# Shaping a nanobody to the helical face of SdhE

The surface covered by this nanobody was a patch of helices and loops on SdhE, an FAD assembly factor from a Rhodospirillaceae bacterium. It combined a stretch rich in alanine with a histidine, a phenylalanine and several glutamates.

Target sequence: MSIDQAMDKRRRRLLFRCWHRGTKEVDILLGGFADAHVETMDDSELDKLEQLLEQNDIDLYNWITAKFPWPANIENEITAALSAFCAKGKHR

Starting nanobody: EVQLVESGGGQVETGGSLRLSCQASGSVSRILVYAWFRQRPGKEREFVATIAVRGGLTTYGSSVKGRFTISRDNAKSTVYLQMNSLKPEDTAVYYCYAHLRGSISWGQGTQVTVSS

Folding the sequences together gives this model.
């Protein structure tokens, strides 16, 4: 039995949700992040990701790409890691 | 406000190793994640790795996964990047990054040069 076959239903569902939002840009951003993290997240981190997925795609895209700051009531370690993972651009 | 200071850059031969450090000061309690980015000559700044200040969340860019390891010491407000099996394409200025509640901070960068 492989480790991949041991991944639980909650994590598999989250992976599916991140990749299948229906907006190509958001699917790539969230899906890529989920591929990198979901298997090793603890329950608290999974809770935070699940709550984040309740937001609409336009808001998510604008926050992840830093067009607008994350709202204070949403911002946490998961949103910060997501922003860093997806960050691109020039500095200095 | 948080200030980030990188150190540990330098010149190393292909296949070698370096360990970068970044020490944070100021409002360090507001930091959610640390990250490393790099800018290779003539390229855009690119993501290297991130680590959450709490929990075990880490992420790596595909070009460095398996060779680089990010770690942290919260008591010292310091993040590290262990770079192994270095290649000439790893030559870049490496930047420390901190995502705080409400803001982002960048370090000034440290040069890593990998000779063939």
């Amino acid at each position: 039995m492989s480790i991949d076959q041991a991944m639980d239903k909650r994590r598999r569902r989250l992976l599916f949700r991140c990749w299948h939002r229906g907006t190509k840009e958001v699917d790539i951003l969230l899906g890529g992040f989920a591929d990198a993290h979901v298997e090793t997240m603890d329950d608290s981190e999974l809770d935070k990701l699940e709550q984040l997925l309740e937001q609409n795609d336009i808001d998510l895209y604008n926050w992840i790409t830093a067009k607008f700051p994350w709202p204070a009531n949403i911002e946490n370690e998961i949103t910060a890691a997501l922003s860093a993972f997806c960050a691109k651009g020039k500095h200095r | 406000e948080v200030q980030l200071v990188e150190s540990g850059g330098g010149q190393v031969e292909t296949g070698g190793s370096l360990r970068l450090s970044c020490q944070a000061s100021g409002s360090v309690s507001r930091i959610l994640v640390y990250a490393w980015f790099r800018q290779r000559p003539g390229k855009e700044r690119e993501f290297v790795a991130t680590i959450a200040v709490r929990g075990g969340l880490t992420t790596y860019g595909s070009s460095v996964k398996g060779r680089f390891t990010i770690s942290r010491d919260n008591a010292k407000s310091t993040v590290y990047l262990q770079m192994n099996s270095l290649k000439p394409e790893d030559t870049a200025v490496y930047y420390c990054y901190a995502h705080l509640r409400g803001s982002i901070s960048w370090g000034q960068g440290t040069q890593v040069t990998v000779s063939s």

Residues are numbered sequentially along each chain, not by an antibody scheme. All structures and binding outcomes here were computed, not measured. Each variant added one mutation to the running best, initially the starting nanobody, and was compared with it. Mutated residues belong to the nanobody, and the residues they touch belong to the target.

## Variant 1: serine in place of Leu32

Leu32, in the first binding loop (CDR1), rested against the target's Glu75, Asn76, Glu77 and Ala80. Serine was predicted to weaken binding greatly. No reliable complex emerged, perhaps because so small a side chain left this patch uncovered.

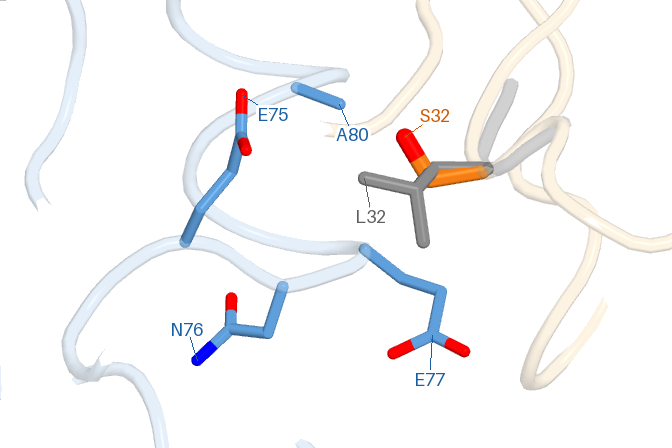
Serine in place of Leu32, overlaid on the earlier pose near Glu75, Asn76, Glu77 and Ala80, with the old side chain gray, the new one orange and target residues blue. The close-ups each come from a single predicted structure, whose polar contacts are dashed; the text follows the consensus of the predictions, so the two can differ.

## Variant 2: isoleucine in place of Tyr97

Tyr97, at the base of CDR3, lay against the target's Ala84. The mutation was predicted to be severely damaging, and the nanobody's placement became uncertain. A shorter, branched side chain probably could not replace the broad ring.

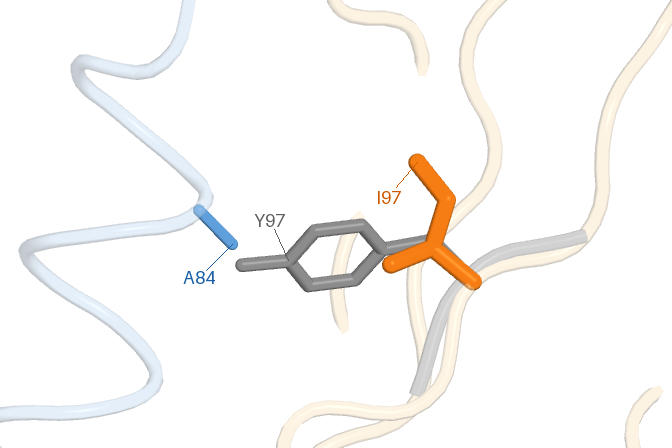
Isoleucine in place of Tyr97, overlaid on the earlier pose beside Ala84.

## Variant 3: glutamate in place of Leu32

The target residues touching Leu32 included two acids, Glu75 and Glu77. With glutamate, predicted binding fell sharply and no dependable pose was found. Repulsion between like charges may have compounded the loss of nonpolar packing.

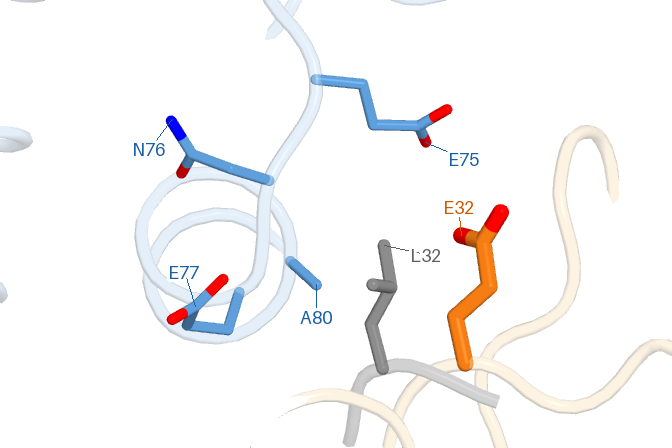
Glutamate in place of Leu32, with Glu75, Asn76, Glu77 and Ala80.

## Variant 4: lysine in place of Leu100

Leu100, in CDR3, only grazed the target's Glu75. Lysine was predicted to be tolerated, with no real gain, and was not kept. It too merely brushed Glu75, forming no salt bridge, although elsewhere the backbone of the nanobody's Leu57 gained a hydrogen bond to Glu45.

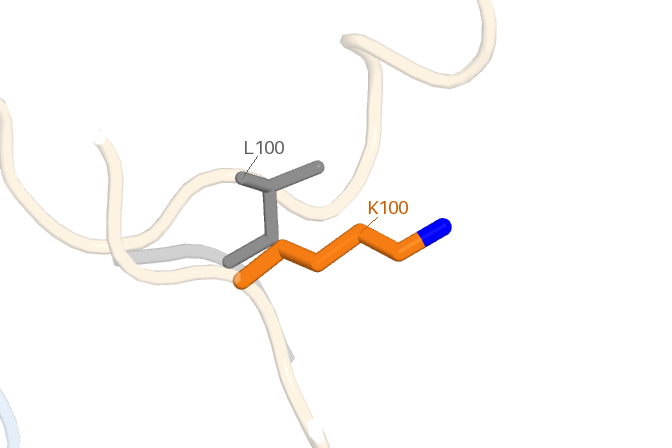
Lysine in place of Leu100, with no target residue close enough to draw.

## Variant 5: serine in place of Thr50

Thr50, in CDR2, made glancing contact with the target's Ala81 and Ala84. Removing its methyl group was predicted to be highly advantageous, and this variant became the running best. Ser50 only skimmed Ala84, and the nanobody's Leu57 lost contact with Met41. These contacts did not explain the gain.

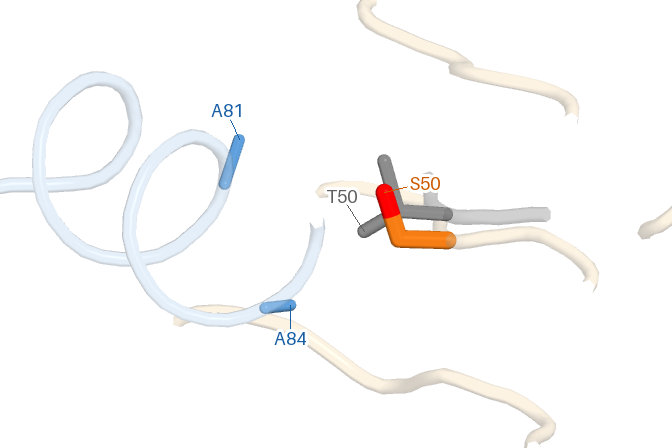
Serine in place of Thr50, with Ala81 and Ala84.

## Variant 6: aspartate in place of Leu57

Leu57, also in CDR2, leaned on the target's His37. Aspartate was predicted to weaken binding drastically, leaving no trustworthy pose. A short, charged side chain was probably ill suited to a partly nonpolar site near the target's Glu45 and Glu77.

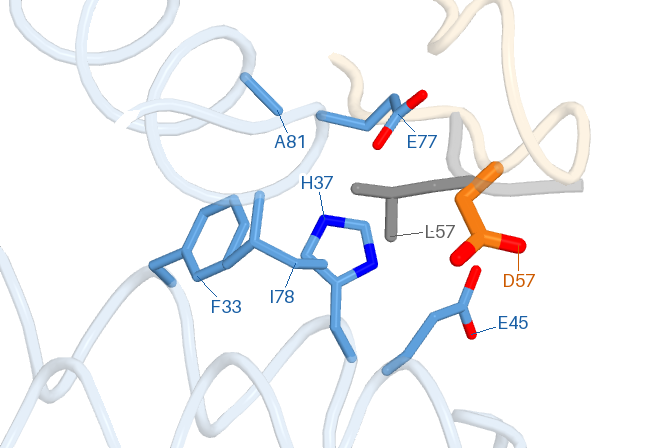
Aspartate in place of Leu57, overlaid on the earlier pose near His37, Glu45, Glu77 and Ala81.

## Variant 7: histidine in place of Leu32

Leu32 still covered the target's Glu75, Asn76, Glu77 and Ala80. The prediction for histidine was severely damaging, with the docking unresolved. Bulk alone seemed insufficient, since this polar, flat ring did not stand in for leucine.

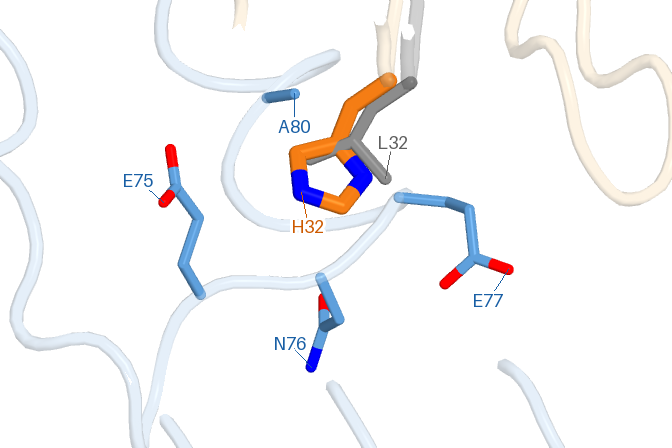
Histidine in place of Leu32, with Glu75, Asn76, Glu77 and Ala80.

## Variant 8: phenylalanine in place of His99

His99, in CDR3, hydrogen-bonded to the target's Glu75 and touched Ala80. Phenylalanine was predicted to weaken binding greatly, and no convincing complex formed. Its ring offered no hydrogen-bond donor, which may have mattered beside a glutamate.

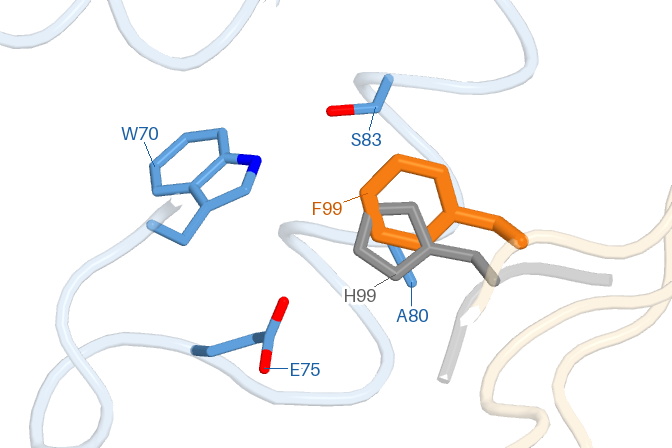
Phenylalanine in place of His99, with Trp70, Glu75, Ala80 and Ser83.

## Variant 9: glycine in place of Thr59

Thr59, in CDR2, hydrogen-bonded to the target's His37 and lay against both it and Phe85. Deleting the side chain was predicted to strengthen binding, so Gly59 joined Ser50 in the running best.

Glycine itself scarcely reached Ala36 and His37. However, the nanobody's Ser50 now hydrogen-bonded to His37, its Leu57 regained Met41, and its Thr58 backbone bonded to Thr40. The vacated space apparently let these neighbors settle against the target.

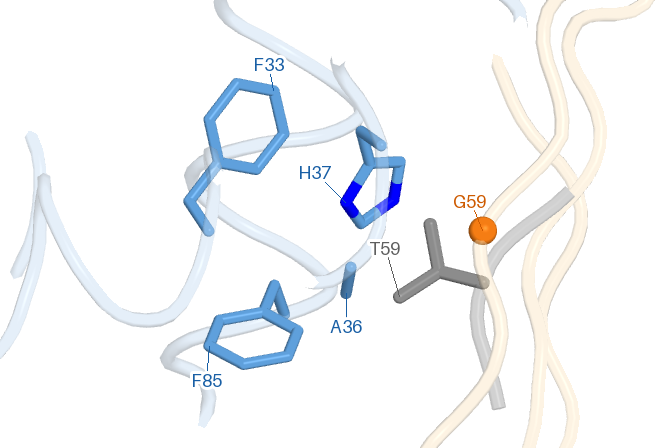
Glycine in place of Thr59, with Phe33, Ala36, His37 and Phe85.

## Variant 10: tyrosine in place of His99

In the running best, His99 now only rested on the target's Ala80. Tyrosine was predicted to be tolerated but no better, and was set aside. It hydrogen-bonded to Glu75 and touched Ala80 and Ser83. Possibly offsetting this, the nanobody's Ala52 lost Glu77 and its Arg101 lost a hydrogen bond to the Glu75 backbone.

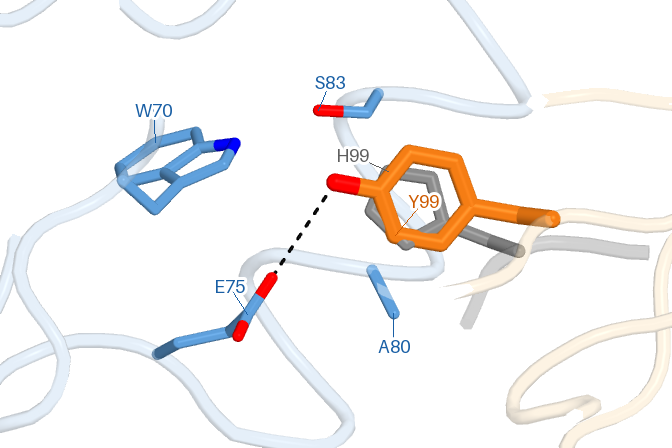
Tyrosine in place of His99, with Trp70, Glu75, Ala80 and Ser83.

## Variant 11: isoleucine in place of Thr58

Thr58, in CDR2, hydrogen-bonded through its backbone to the target's Thr40. Predicted binding was essentially unchanged, and threonine stayed. Isoleucine kept the bond, as suited a main-chain interaction, while the nanobody's Leu57 added contact with Ile78.

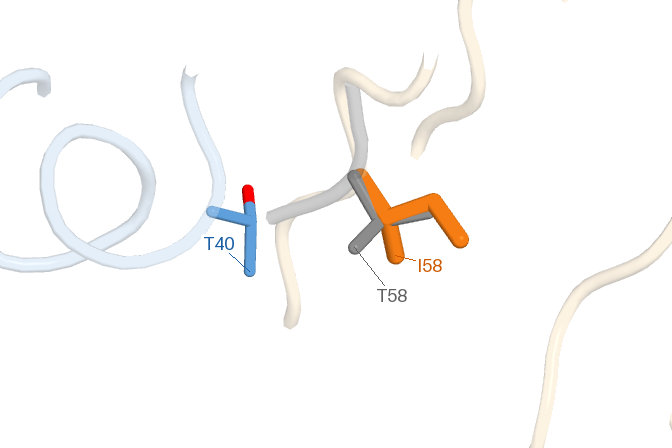
Isoleucine in place of Thr58, with Thr40.

## Variant 12: asparagine in place of Gly59

Gly59 sat at the fringe of the target's Ala36 and His37. Asparagine was predicted to be very damaging. It engaged His37 and Phe85 much as threonine had, and the nanobody's Leu57 gained Ala81, but the neighboring contacts that had arrived with glycine all disappeared. Its own hydrogen bond seemed a poor exchange for theirs.

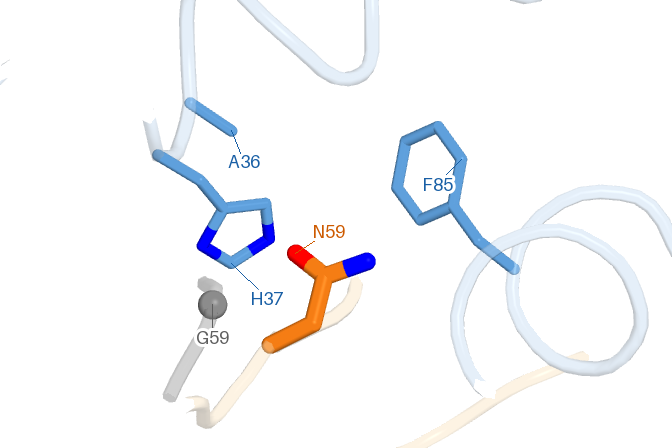
Asparagine in place of Gly59, with Ala36, His37 and Phe85.

## Variant 13: methionine in place of Leu32

Leu32 at this stage touched the target's Glu75 and Ala80. Methionine was predicted to be neutral and was not adopted. It covered both residues and Asn76, although the nanobody's Ala52 lost Glu77 and its Arg101 lost the bond to Glu75. Nonpolar character with sufficient reach appeared to be what this position needed.

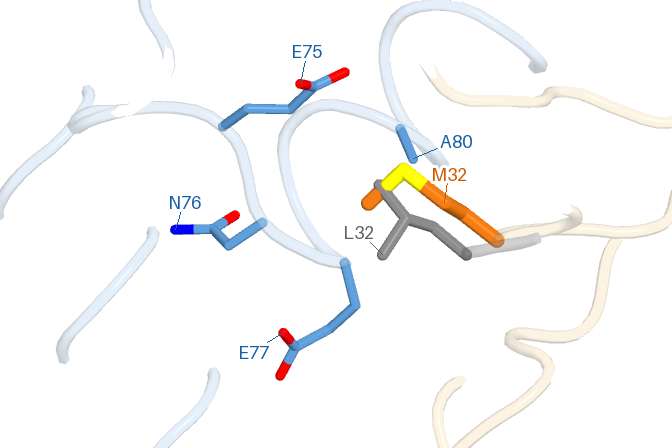
Methionine in place of Leu32, with Glu75, Asn76, Glu77 and Ala80.

## Variant 14: valine in place of Tyr97

Tyr97 still lay over the target's Ala84. A large loss of binding was predicted for valine. It made no persistent target contact, and the nanobody's His99 picked up Ser83 and Ala84 without compensating. Like isoleucine, valine was probably too short.

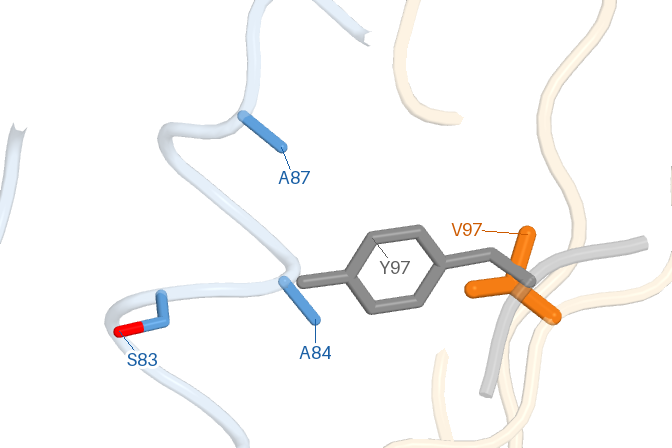
Valine in place of Tyr97, with Ser83, Ala84 and Ala87.

## Variant 15: tryptophan in place of His99

His99 remained against the target's Ala80. Tryptophan was predicted to be tolerated without advantage, so histidine stayed. The larger ring spanned Ala80, Ser83 and Ala84, but gains and losses elsewhere seemed to cancel. The nanobody's Val33 traded Ala81 for Ala84 and its Leu57 gained Glu45 and Ile78, while its Phe37 and Arg45 lost Ala87 and Gly89, respectively.

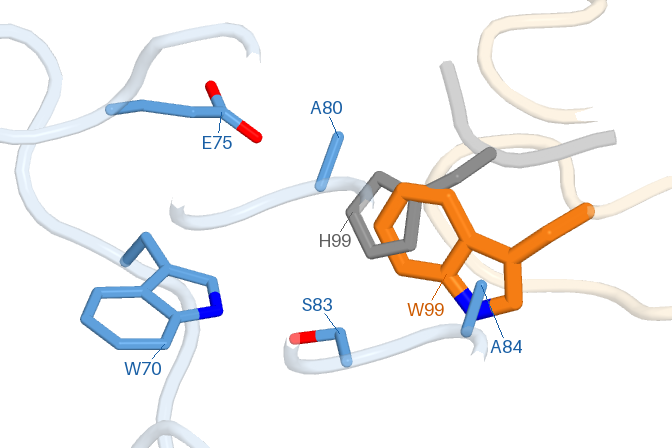
Tryptophan in place of His99, with Glu75, Ala80, Ser83 and Ala84.

## Variant 16: glutamine in place of Leu57

Leu57 touched the target's His37 and Met41. Glutamine made little difference to predicted binding and was not retained. It contacted Met41 and Glu45 and bonded to Glu45 through its backbone, while the nanobody's Lys65 lost a salt bridge with Glu39. Being longer than aspartate and uncharged probably let it fit.

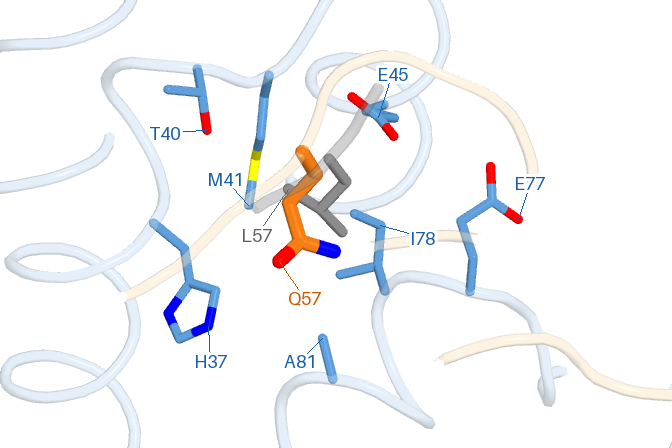
Glutamine in place of Leu57, with His37, Met41 and Glu45.

## Variant 17: methionine in place of His99

The starting point was again His99 resting on the target's Ala80. Methionine was predicted to weaken binding. It touched Ala80 and Ser83, while the nanobody's Ala52 lost Glu77. The tolerated residues here all had rings bearing a polar group, suggesting that both features helped, although phenylalanine had been tried on an earlier design.

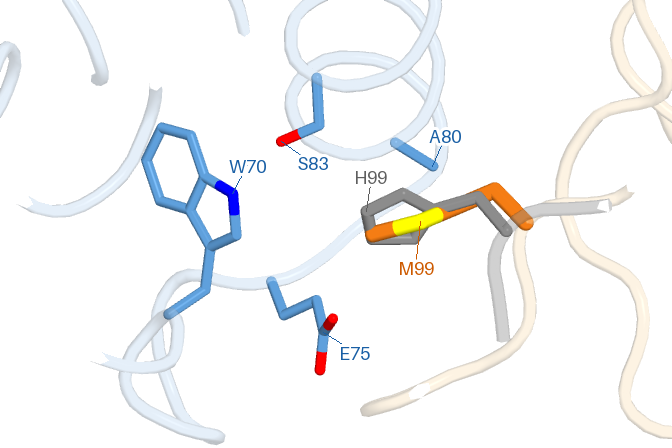
Methionine in place of His99, with Trp70, Glu75, Ala80 and Ser83.

## Variant 18: serine in place of Gly56

Gly56, in CDR2, only skirted the target's Thr40 and Glu45. Serine was predicted to be advantageous and entered the running best. Its hydroxyl hydrogen-bonded to Glu45 and to the backbone of Thr40 and Asp42, its own backbone bonded to Glu45, and the nanobody's Leu57 gained Ala81. This small polar group probably anchored the loop against partners already within reach.

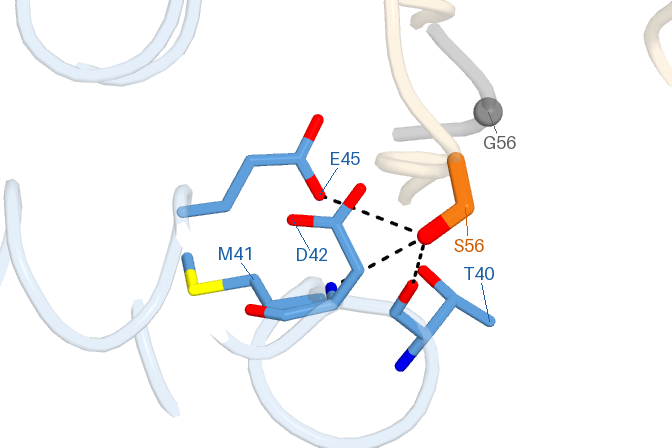
Serine in place of Gly56, with Thr40, Met41, Asp42 and Glu45.

## Variant 19: tyrosine in place of Gly59

Gly59 still made only faint contact with the target's Ala36 and His37. Tyrosine was predicted to weaken binding greatly. It lay against Phe33, Ala36, His37, Ala81 and Phe85, and new hydrogen bonds appeared elsewhere. Yet the nanobody's Ser50 and Phe47 both lost His37, and its Val33 lost Glu77. As with asparagine, filling this space apparently displaced a better arrangement.

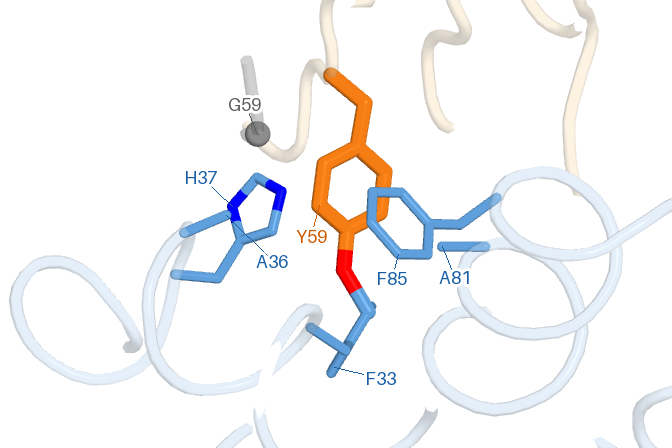
Tyrosine in place of Gly59, with Phe33, Ala36, His37, Ala81 and Phe85.

## What the target wants from a binder

The best design overall carried serine in place of Thr50, glycine in place of Thr59 and serine in place of Gly56, all in CDR2. It was predicted to bind far better than the starting nanobody, with a confidently modelled interface.

Final nanobody: EVQLVESGGGQVETGGSLRLSCQASGSVSRILVYAWFRQRPGKEREFVASIAVRGSLTGYGSSVKGRFTISRDNAKSTVYLQMNSLKPEDTAVYYCYAHLRGSISWGQGTQVTVSS

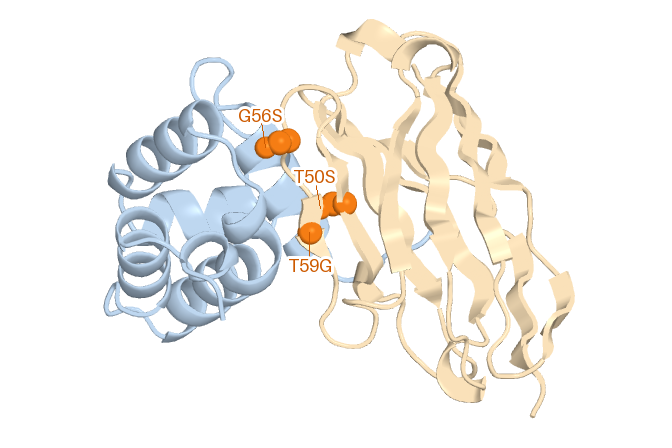
The whole final complex, with the target pale blue, the nanobody pale orange and the side chains that differ from the start as orange spheres.

Along the target's alanine-rich helix, the predictions favored nonpolar cover with enough reach: leucine or methionine at nanobody position 32 over Ala80, and tyrosine at 97 over Ala84. The nanobody's Val33, Phe37 and Phe47, never varied, extended this cover. Position 99 suited a ring with a polar group, while the nanobody's Arg101 and Gly102 held Glu75 through hydrogen bonds.

Around the target's His37 and the stretch from Thr40 to Glu45, the predictions favored small residues: serine at nanobody positions 50 and 56, and glycine at 59. Position 57 accepted leucine or glutamine, and the mutations tried at 58 and 100 mattered little.

They disfavored acids at 32 or 57, serine or histidine at 32, short branched residues at 97, and phenylalanine or methionine at 99. Every side chain tried at 59 was predicted to do worse than glycine despite touching more of the target, so a residue was best judged by what it also allowed its neighbors to do.